The site on this TerB family tellurite resistance protein, from an unclassified Thiothrix, posed a mixed chemical problem. Its helices carried several glutamates alongside hydrophobic side chains, with a short, largely polar loop among them. A binder had to cover the nonpolar patches without burying acids or amides that lacked a partner. All structures and binding effects described here were predicted by computation, and none was measured.

The target sequence, possibly one domain of the full protein: MGFFDSFRKQQKPEFTCNEDAVITLMVAMGSIDGELDQNELLALVGLARVNTSLNGASLERSFQFAVKYLKANGAAQSAVDAFSYLPGELHATALSFACLVTMADGVVTNEEESKLMELAEVSNLSEAESQAVINTCIAIMKPVA

The starting antibody Fv: VH: EVQLQESGPSLVKPSQTLSLTCSVTGDSISRHKWSWIRKFPGNKLEYMGYIAATGNTAYHPSLKSRISITRDTSKNQHYLQLSSVTTEDTATYYCANMYREYWGEGTLVTVSA VL: DIVLTQSPATLSVTPGDSVSLSCRASQSVDQFLHWYQQKSHESPRLLIKYTTTLESGIPSRFSGSGSGTDFTLSINSVETEDFGMYFCQQTYDKIHTFGGGTKLEIK

Backbone model:
């Protein structure tokens, strides 16, 4: 048929709710290649469930959506798309989840903090708002033992 | 290296809309916040506003009713429109990245009858 | 609106002098205070970011200090190329503001 048939036109996923956008940002920050093994999925689900809107049976669907979205668009574009979809009042919430996912192993390097500030530039947050979110997340994720 | 260049008319009549273009090379405008700043005669700088990577904008409160910042990511350009100008809008207009060191060369816009 | 007040308005010095330029904020801007130099017919050039961090390519005779509401740009042994306008800027809130500037001129 044609060269383009082997590259088959992909139907690009589109966000239909805020939950999918937040979960897509979390998966973009928490996966190496958009693949999640069971332990990684359980960890991300645990972090998501601290928010009452991110629970129930729809959460699994949101993670499935997010993996597909990331594979189609890549991590950087997925972050921009998620912030573009979310209302500005949720940008601090979204950044907080991205930070918690990035910091999940309990050790925050200067490199990780710099990457989070670069992600925050995608949002409409001020520098002061972004730094406050990141500092709070650093404090929360500090190992207690 | 990132470079910014302003372009547009140097003379605008009162009550018209001032329209300027910022062309960016060396980086994608879709990943950063981009600003417009103006310098009045007498060396006073005013931050006019920005456009975020999301397309959302924030404007100086004194300009909020007259200003629009937009972009075209396919051309790697962002734009300033300032409506209902008066002679007090005469200034050198700069585009700049919000958090980085890159400024355009500036373009003098004179508003006169 | 965060107002930044720079003093003095004009500072006349001889090359080799050491000088300090003041910027005072109407409310705390934490560390989000930056310093720019602007020479005639040029665009502003960032010198110091986040109060104390020297921008790449800027001579080490420039330094910044302060916090909260009171900030200082220092130039150790002024050189002839240092004459011009100096502005502070805050980026604490979404709408940045600039100080009124200090003109550094040859005595």
């Amino acid at each position: 048929m044609g060269f383009f048939d082997s590259f088959r036109k992909q139907q690009k996923p589109e966000f239909t709710c805020n939950e999918d956008a937040v979960i897509t940002l979390m998966v973009a920050m928490g996966s190496i290649d958009g693949e999640l093994d069971q332990n990684e999925l359980l960890a991300l689900v645990g972090l998501a469930r601290v928010n009452t809107s991110l629970n129930g049976a729809s959460l699994e669907r949101s993670f499935q959506f997010a993996v597909k979205y990331l594979k189609a668009n890549g991590a950087a574009q997925s972050a921009v798309d998620a912030f573009s979809y979310l209302p500005g009042e949720l940008h601090a919430t979204a950044l907080s989840f991205a930070c918690l996912v990035t910091m999940a192993d309990g050790v925050v390097t200067n490199e990780e903090e710099s990457k989070l500030m670069e992600l925050a530039e995608v949002s409409n947050l001020s520098e002061a708002e972004s730094q406050a979110v990141i500092n709070t997340c650093i404090a929360i994720m500090k190992p207690v033992a | 290296e990132v470079q910014l260049q302003e372009s547009g008319p140097s003379l605008v009549k009162p009550s018209q809309t001032l329209s300027l273009t910022c062309s960016v090379t060396g980086d994608s405008i879709s990943r950063h916040k981009w600003s417009w700043i103006r310098k009045f005669p007498g060396n006073k700088l005013e931050y006019m506003g920005y456009i975020a990577a999301t397309g959302n904008t924030a404007y100086h409160p004194s300009l909020k009713s007259r200003i629009s910042i937009t972009r075209d990511t396919s051309k790697n350009q962002h734009y300033l429109q300032l409506s209902s100008v008066t002679t007090e809008d005469t200034a050198t207009y700069y585009c700049a990245n919000m958090y980085r060191e890159y400024w355009g060369e500036g373009t003098l816009v004179t508003v006169s009858a | 609106d965060i107002v930044l007040t720079q003093s003095p308005a004009t500072l006349s010095v001889t090359p080799g002098d050491s000088v300090s330029l003041s910027c005072r904020a109407s409310q705390s801007v934490d560390q989000f205070l930056h310093w720019y130099q602007q020479k005639s017919h040029e665009s502003p050039r960032l010198l110091i970011k986040y109060t104390t961090t020297l921008e790449s390519g800027i001579p080490s005779r420039f330094s910044g200090s302060g916090s909260g509401t009171d900030f200082t740009l220092s130039i150790n042994s002024v050189e002839t190329e240092d004459f011009g306008m100096y502005f502070c800027q805050q980026t604490y809130d979404k709408i940045h503001t600039f100080g009124g500037g200090t003109k550094l001129e040859i005595k």

Numbering runs sequentially along each chain. The prefixes H: and L: mark the binder's heavy and light chains, and target residues have no prefix. Each step was made on the baseline, the best design up to that point. The starting Fv had no reliable placement on the target.

## Step 1: CDR-L1

L:F32→P replaced an aromatic residue whose contacts could not yet be assigned. The variant ranked lower and was dropped. It too lacked a dependable binding mode, so any cost of losing the ring or constraining the backbone remained conjecture.

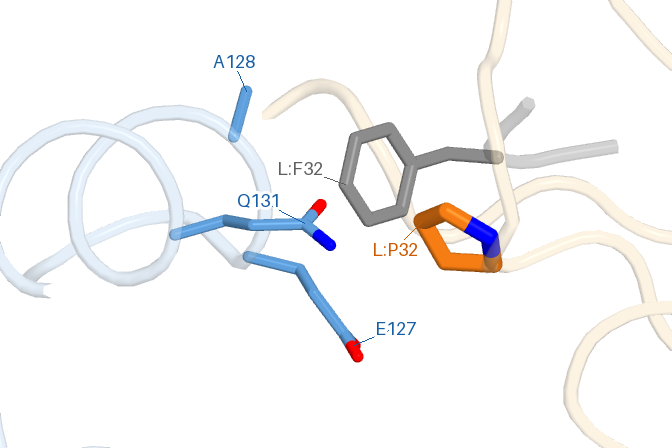
L:F32→P near target E127, A128 and Q131, with the old side chain in gray, the new one in orange and target residues in blue. The close-ups each come from a single predicted structure, whose polar contacts are dashed; a bond that most other predictions lack is treated as absent in the text.

## Step 2: CDR-H2 and CDR-H3

H:T54→I/H:Y99→N exchanged a small hydroxyl-bearing residue for a hydrophobic one, and an aromatic ring for a short amide. Neither original had known partners. The pair was computed to be unfavorable and was discarded. The complex stayed unresolved, leaving no contacts to explain the decline.

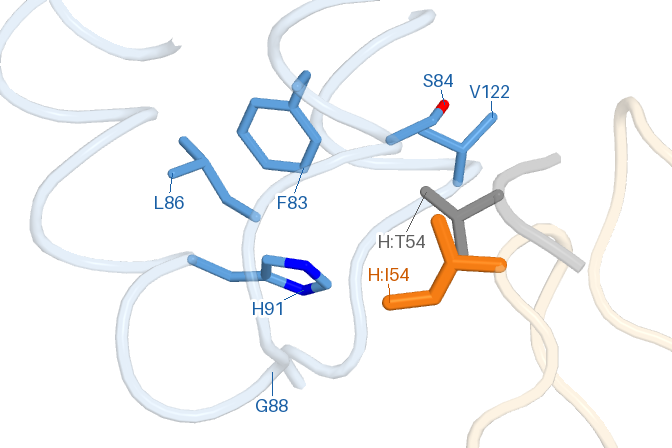
H:T54→I with target F83, S84, H91 and V122.

## Step 3: CDR-H1 and CDR-H2

H:R31→K/H:A52→Q kept a positive charge in the first loop and added polar bulk in the second, both at positions without established contacts. Predicted affinity decreased, and the baseline stood. With the Fv's location still uncertain, neither mutation could be singled out.

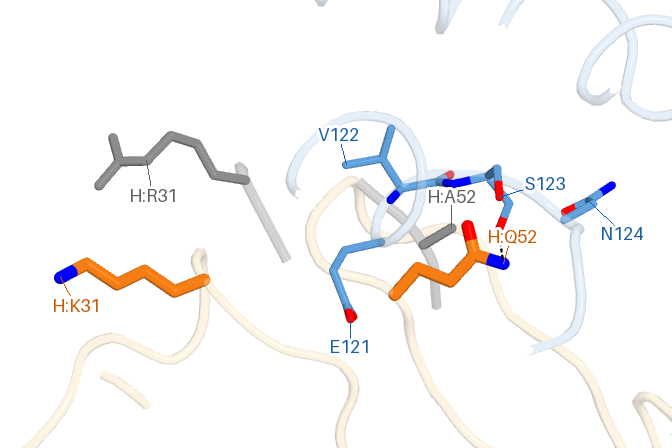
H:R31→K/H:A52→Q with target E121, V122, S123 and N124.

## Step 4: A tyrosine on each chain

H:Y50→F/L:Y50→F removed the hydroxyls from tyrosines in CDR-H2 and CDR-L2, whose partners were unknown. This design was predicted to bind more weakly and was set aside. Lost hydrogen bonding was a possible cause, but no trustworthy arrangement emerged to support it.

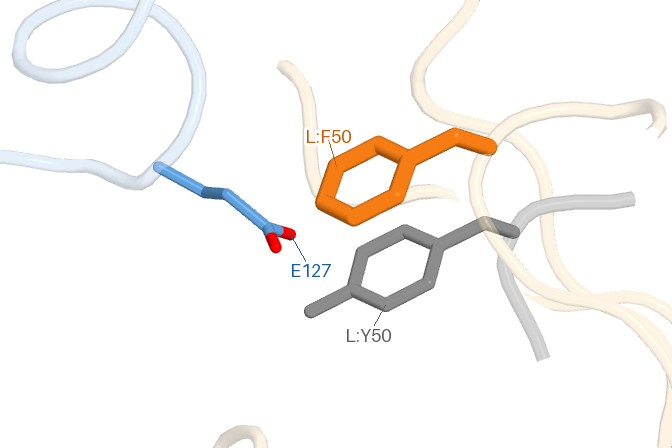
L:Y50→F beside target E127.

## Step 5: Charge in CDR-H1

H:K33→D reversed the charge of a lysine with no defined contacts. It ranked lower than the starting design, which remained the baseline. The variant could not be placed reliably either, though an extra carboxylate might have been repelled by this glutamate-rich site.

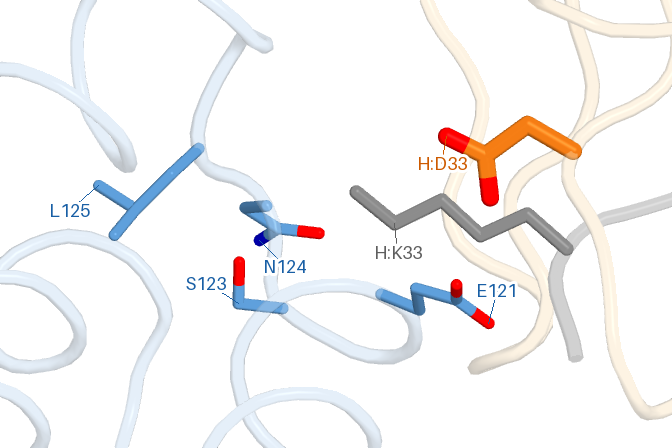
H:K33→D with target E121, S123, N124 and L125.

## Step 6: CDR-H3

H:Y99→F/H:E101→N removed a hydroxyl and a negative charge from the same loop. Neither old residue had assignable contacts. Predicted affinity increased sharply, and the pair became the new baseline.

A well-defined complex now appeared. H:F99 lay against M117, E118 and E121, while H:N101 made no persistent contact. The phenyl ring plausibly suited the methionine and the aliphatic stems of the glutamates, and removing an acid may have eased repulsion from the target. The two contributions could not be separated.

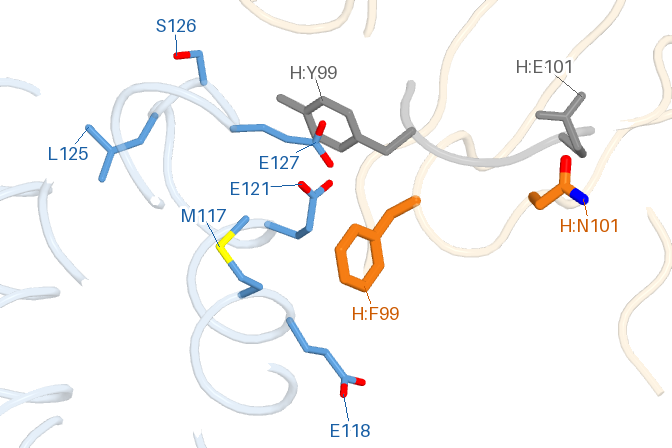
H:Y99→F/H:E101→N with target M117, E118, E121 and E127.

## Step 7: CDR-H1 and CDR-L1

H:S30→Y/L:F32→E enlarged a serine that grazed Q77 and V80, and put an acid in place of the ring resting on E127, A128 and Q131. The combination was computed to be strongly unfavorable and was rejected. The defined binding mode disappeared. A carboxylate next to E127 could have added repulsion to the loss of packing, and the tyrosine may have been too large for its position.

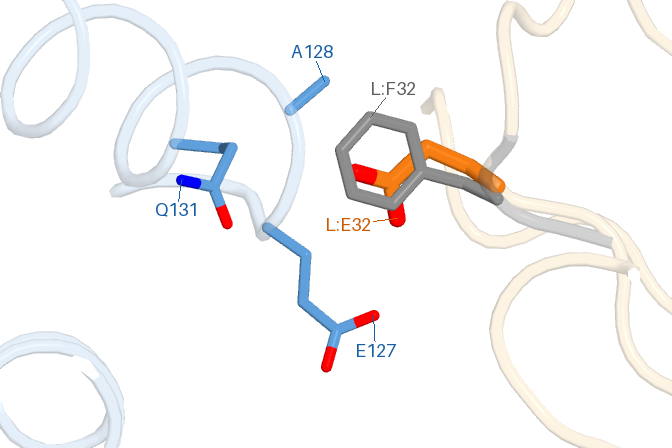
L:F32→E, overlaid on the baseline complex, with target E127, A128 and Q131.

## Step 8: CDR-L1 and CDR-L3

L:Q31→N/L:T91→S trimmed a carbon from each side chain. L:Q31 had no lasting contact, whereas L:T91 hydrogen-bonded to E127. The variant was predicted to bind more tightly, and both mutations were carried forward.

L:S91 preserved the bond to E127, L:N31 stayed out of the interface, and H:K33 newly packed against E121. The hydroxyl thus seemed sufficient at L:91. A small shift in the Fv's seating might have helped, but the gain could not be assigned to either mutation.

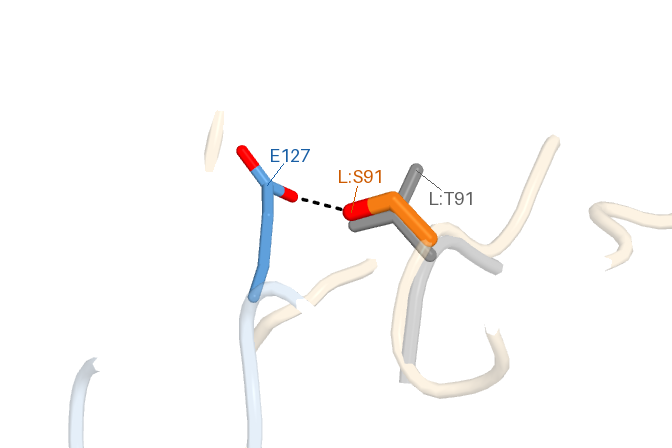
L:T91→S beside target E127.

## Step 9: Adjacent positions in CDR-H2

H:A53→I/H:T54→L introduced larger hydrophobic side chains. H:A53 had sat against V122, and H:T54 had packed on F83 and S84 while hydrogen-bonding to N124. The design ranked much lower and was not kept.

It no longer settled into a credible complex. Despite the nonpolar neighbors, there was probably too little room for the added bulk, and leucine had no hydroxyl to offer N124.

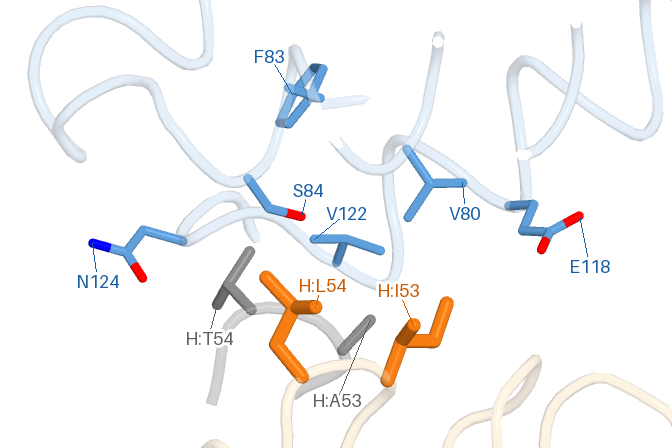
H:A53→I/H:T54→L with target F83, S84, V122 and N124.

## Step 10: Amides in CDR-H2 and CDR-L1

H:T54→Q/L:F32→N altered the threonine that touched F83, S84 and N124, along with the ring covering E127, A128 and Q131. Predicted affinity decreased steeply, so the baseline was unchanged.

The Fv's placement again became uncertain. Glutamine could form hydrogen bonds but may have been too long, while asparagine offered little of phenylalanine's flat nonpolar surface. Either could have accounted for the loss.

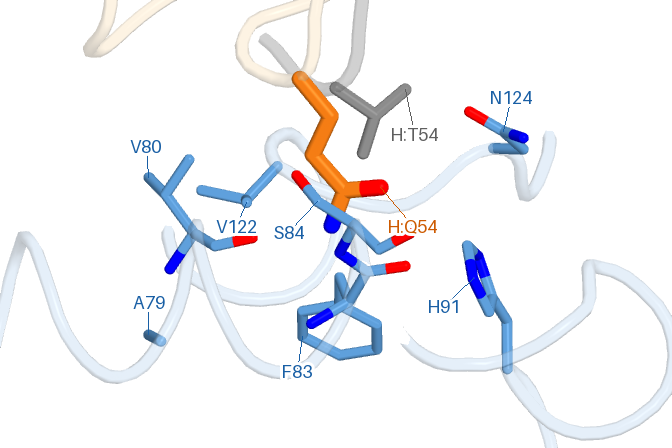
H:T54→Q, overlaid on the baseline complex, with target F83, S84, V122 and N124.

## Step 11: Position 56 in CDR-H2

H:N56→A shortened a side chain that packed against N124. The mutation was computed to be favorable and entered the baseline.

H:A56 only brushed N124, and the contact between H:K33 and E121 disappeared, so added packing did not explain the gain. The asparagine may have crowded the target loop, or paid to shed water without forming a hydrogen bond in return.

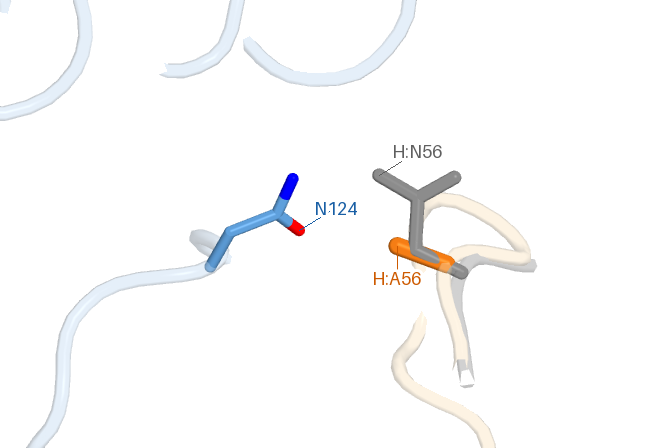
H:N56→A beside target N124.

## Step 12: Position 54 in CDR-H2

H:T54→S kept the hydroxyl but removed the methyl group of the residue contacting F83, S84 and N124. The variant was predicted to bind more weakly, and threonine was retained.

H:S54 made only glancing contact with F83, S84, H91 and V122 and lost the hydrogen bond to N124, which bonded to H:Y50 instead. This single mutation suggested that the methyl both filled space and oriented the hydroxyl. The larger replacements in steps 2, 9 and 10 were consistent with a close fit, although each had come with another mutation.

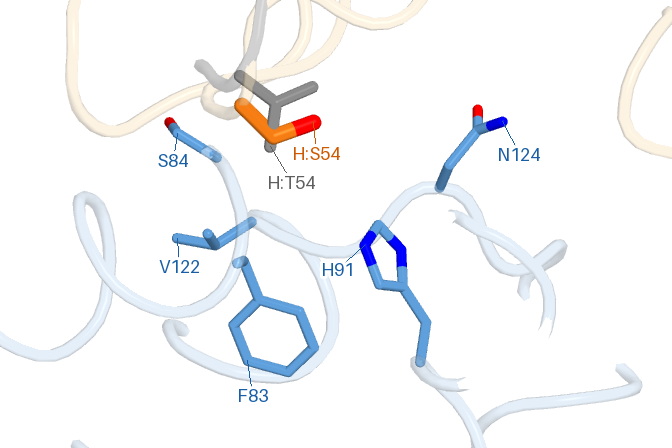
H:T54→S with target F83, S84, H91, V122 and N124.

## Step 13: Adjacent positions in CDR-H1

H:I29→V/H:S30→G reduced an isoleucine with no stable target contact and a serine that lightly touched Q77 and V80. The pair ranked higher and was adopted.

H:V29 remained off the target and H:G30 just reached V80. Their neighbor H:R31 gained a hydrogen bond to Q77, while L:K94 lost its packing on L125. A smaller, more flexible loop may have let the arginine approach Q77, which would also fit the result with tyrosine at H:30 in step 7.

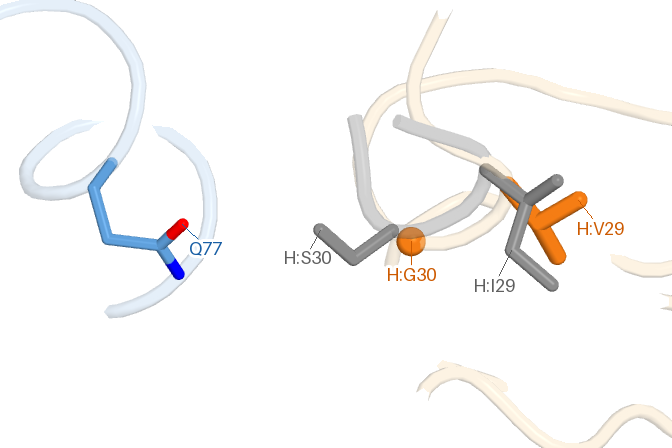
H:I29→V/H:S30→G near target Q77.

## Step 14: Position 97 in CDR-H3

H:N97→M replaced an amide hydrogen-bonded to E121 with a flexible nonpolar chain. Predicted affinity was essentially unchanged, and the baseline was kept. H:M97 made no consistent target contact. The lost bond apparently contributed little overall, perhaps because H:R100 also supplied a partner for E121 in the baseline.

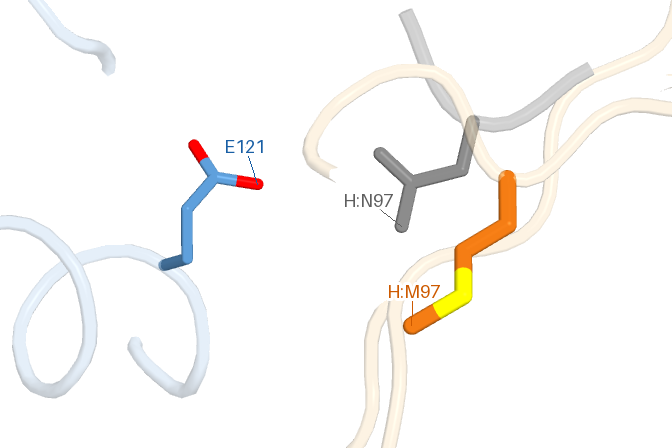
H:N97→M near target E121.

## The resulting design

The best design came from step 13. It carried H:I29→V/H:S30→G/H:N56→A/H:Y99→F/H:E101→N/L:Q31→N/L:T91→S, ranked far higher than the start and had a confidently modelled interface.

Its sequence: VH: EVQLQESGPSLVKPSQTLSLTCSVTGDSVGRHKWSWIRKFPGNKLEYMGYIAATGATAYHPSLKSRISITRDTSKNQHYLQLSSVTTEDTATYYCANMFRNYWGEGTLVTVSA VL: DIVLTQSPATLSVTPGDSVSLSCRASQSVDNFLHWYQQKSHESPRLLIKYTTTLESGIPSRFSGSGSGTDFTLSINSVETEDFGMYFCQQSYDKIHTFGGGTKLEIK

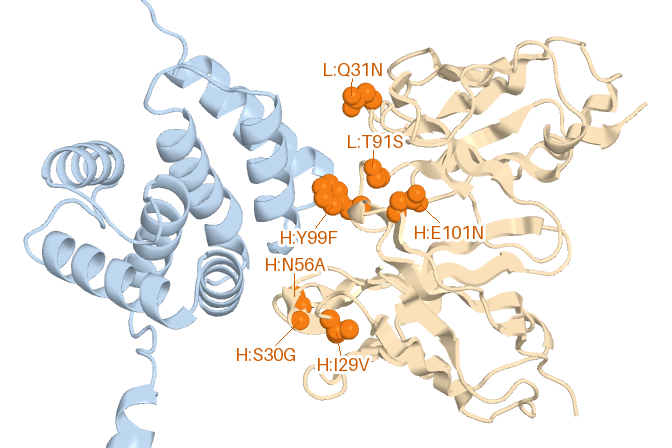
The whole final complex, with the target in pale blue, the binder in pale orange and side chains that differ from the start as orange spheres.

## What the target wanted

The predictions favored aromatic packing combined with polar partners for the glutamates. Around E121, that meant a phenyl ring at H:99, also covering M117 and E118, a salt bridge from H:R100, and a neutral residue at H:101. The hydrogen bond from H:N97 appeared dispensable. Around E127, the preferred design used the ring of L:F32, hydrogen bonds from the hydroxyls of L:Y50 and L:S91, and L:Y92 against A128.

CDR-H2 did best with compact side chains: H:A53 against V122, alanine at H:56, and threonine at H:54 to pack on F83 and S84 while bonding to N124. Long basic residues supplied further contacts, with H:R31 reaching Q77 and V80 beside small residues at H:29 and H:30, and L:K94 meeting S126 and the backbone of N124.

The predictions argued against new acids at H:33 or L:32, loss of the L:32 ring, bulk at H:30, H:53 or H:54, and trimming H:54 to serine. Much of this rested on paired mutations, and the clearest single-position evidence favored H:T54 and H:A56.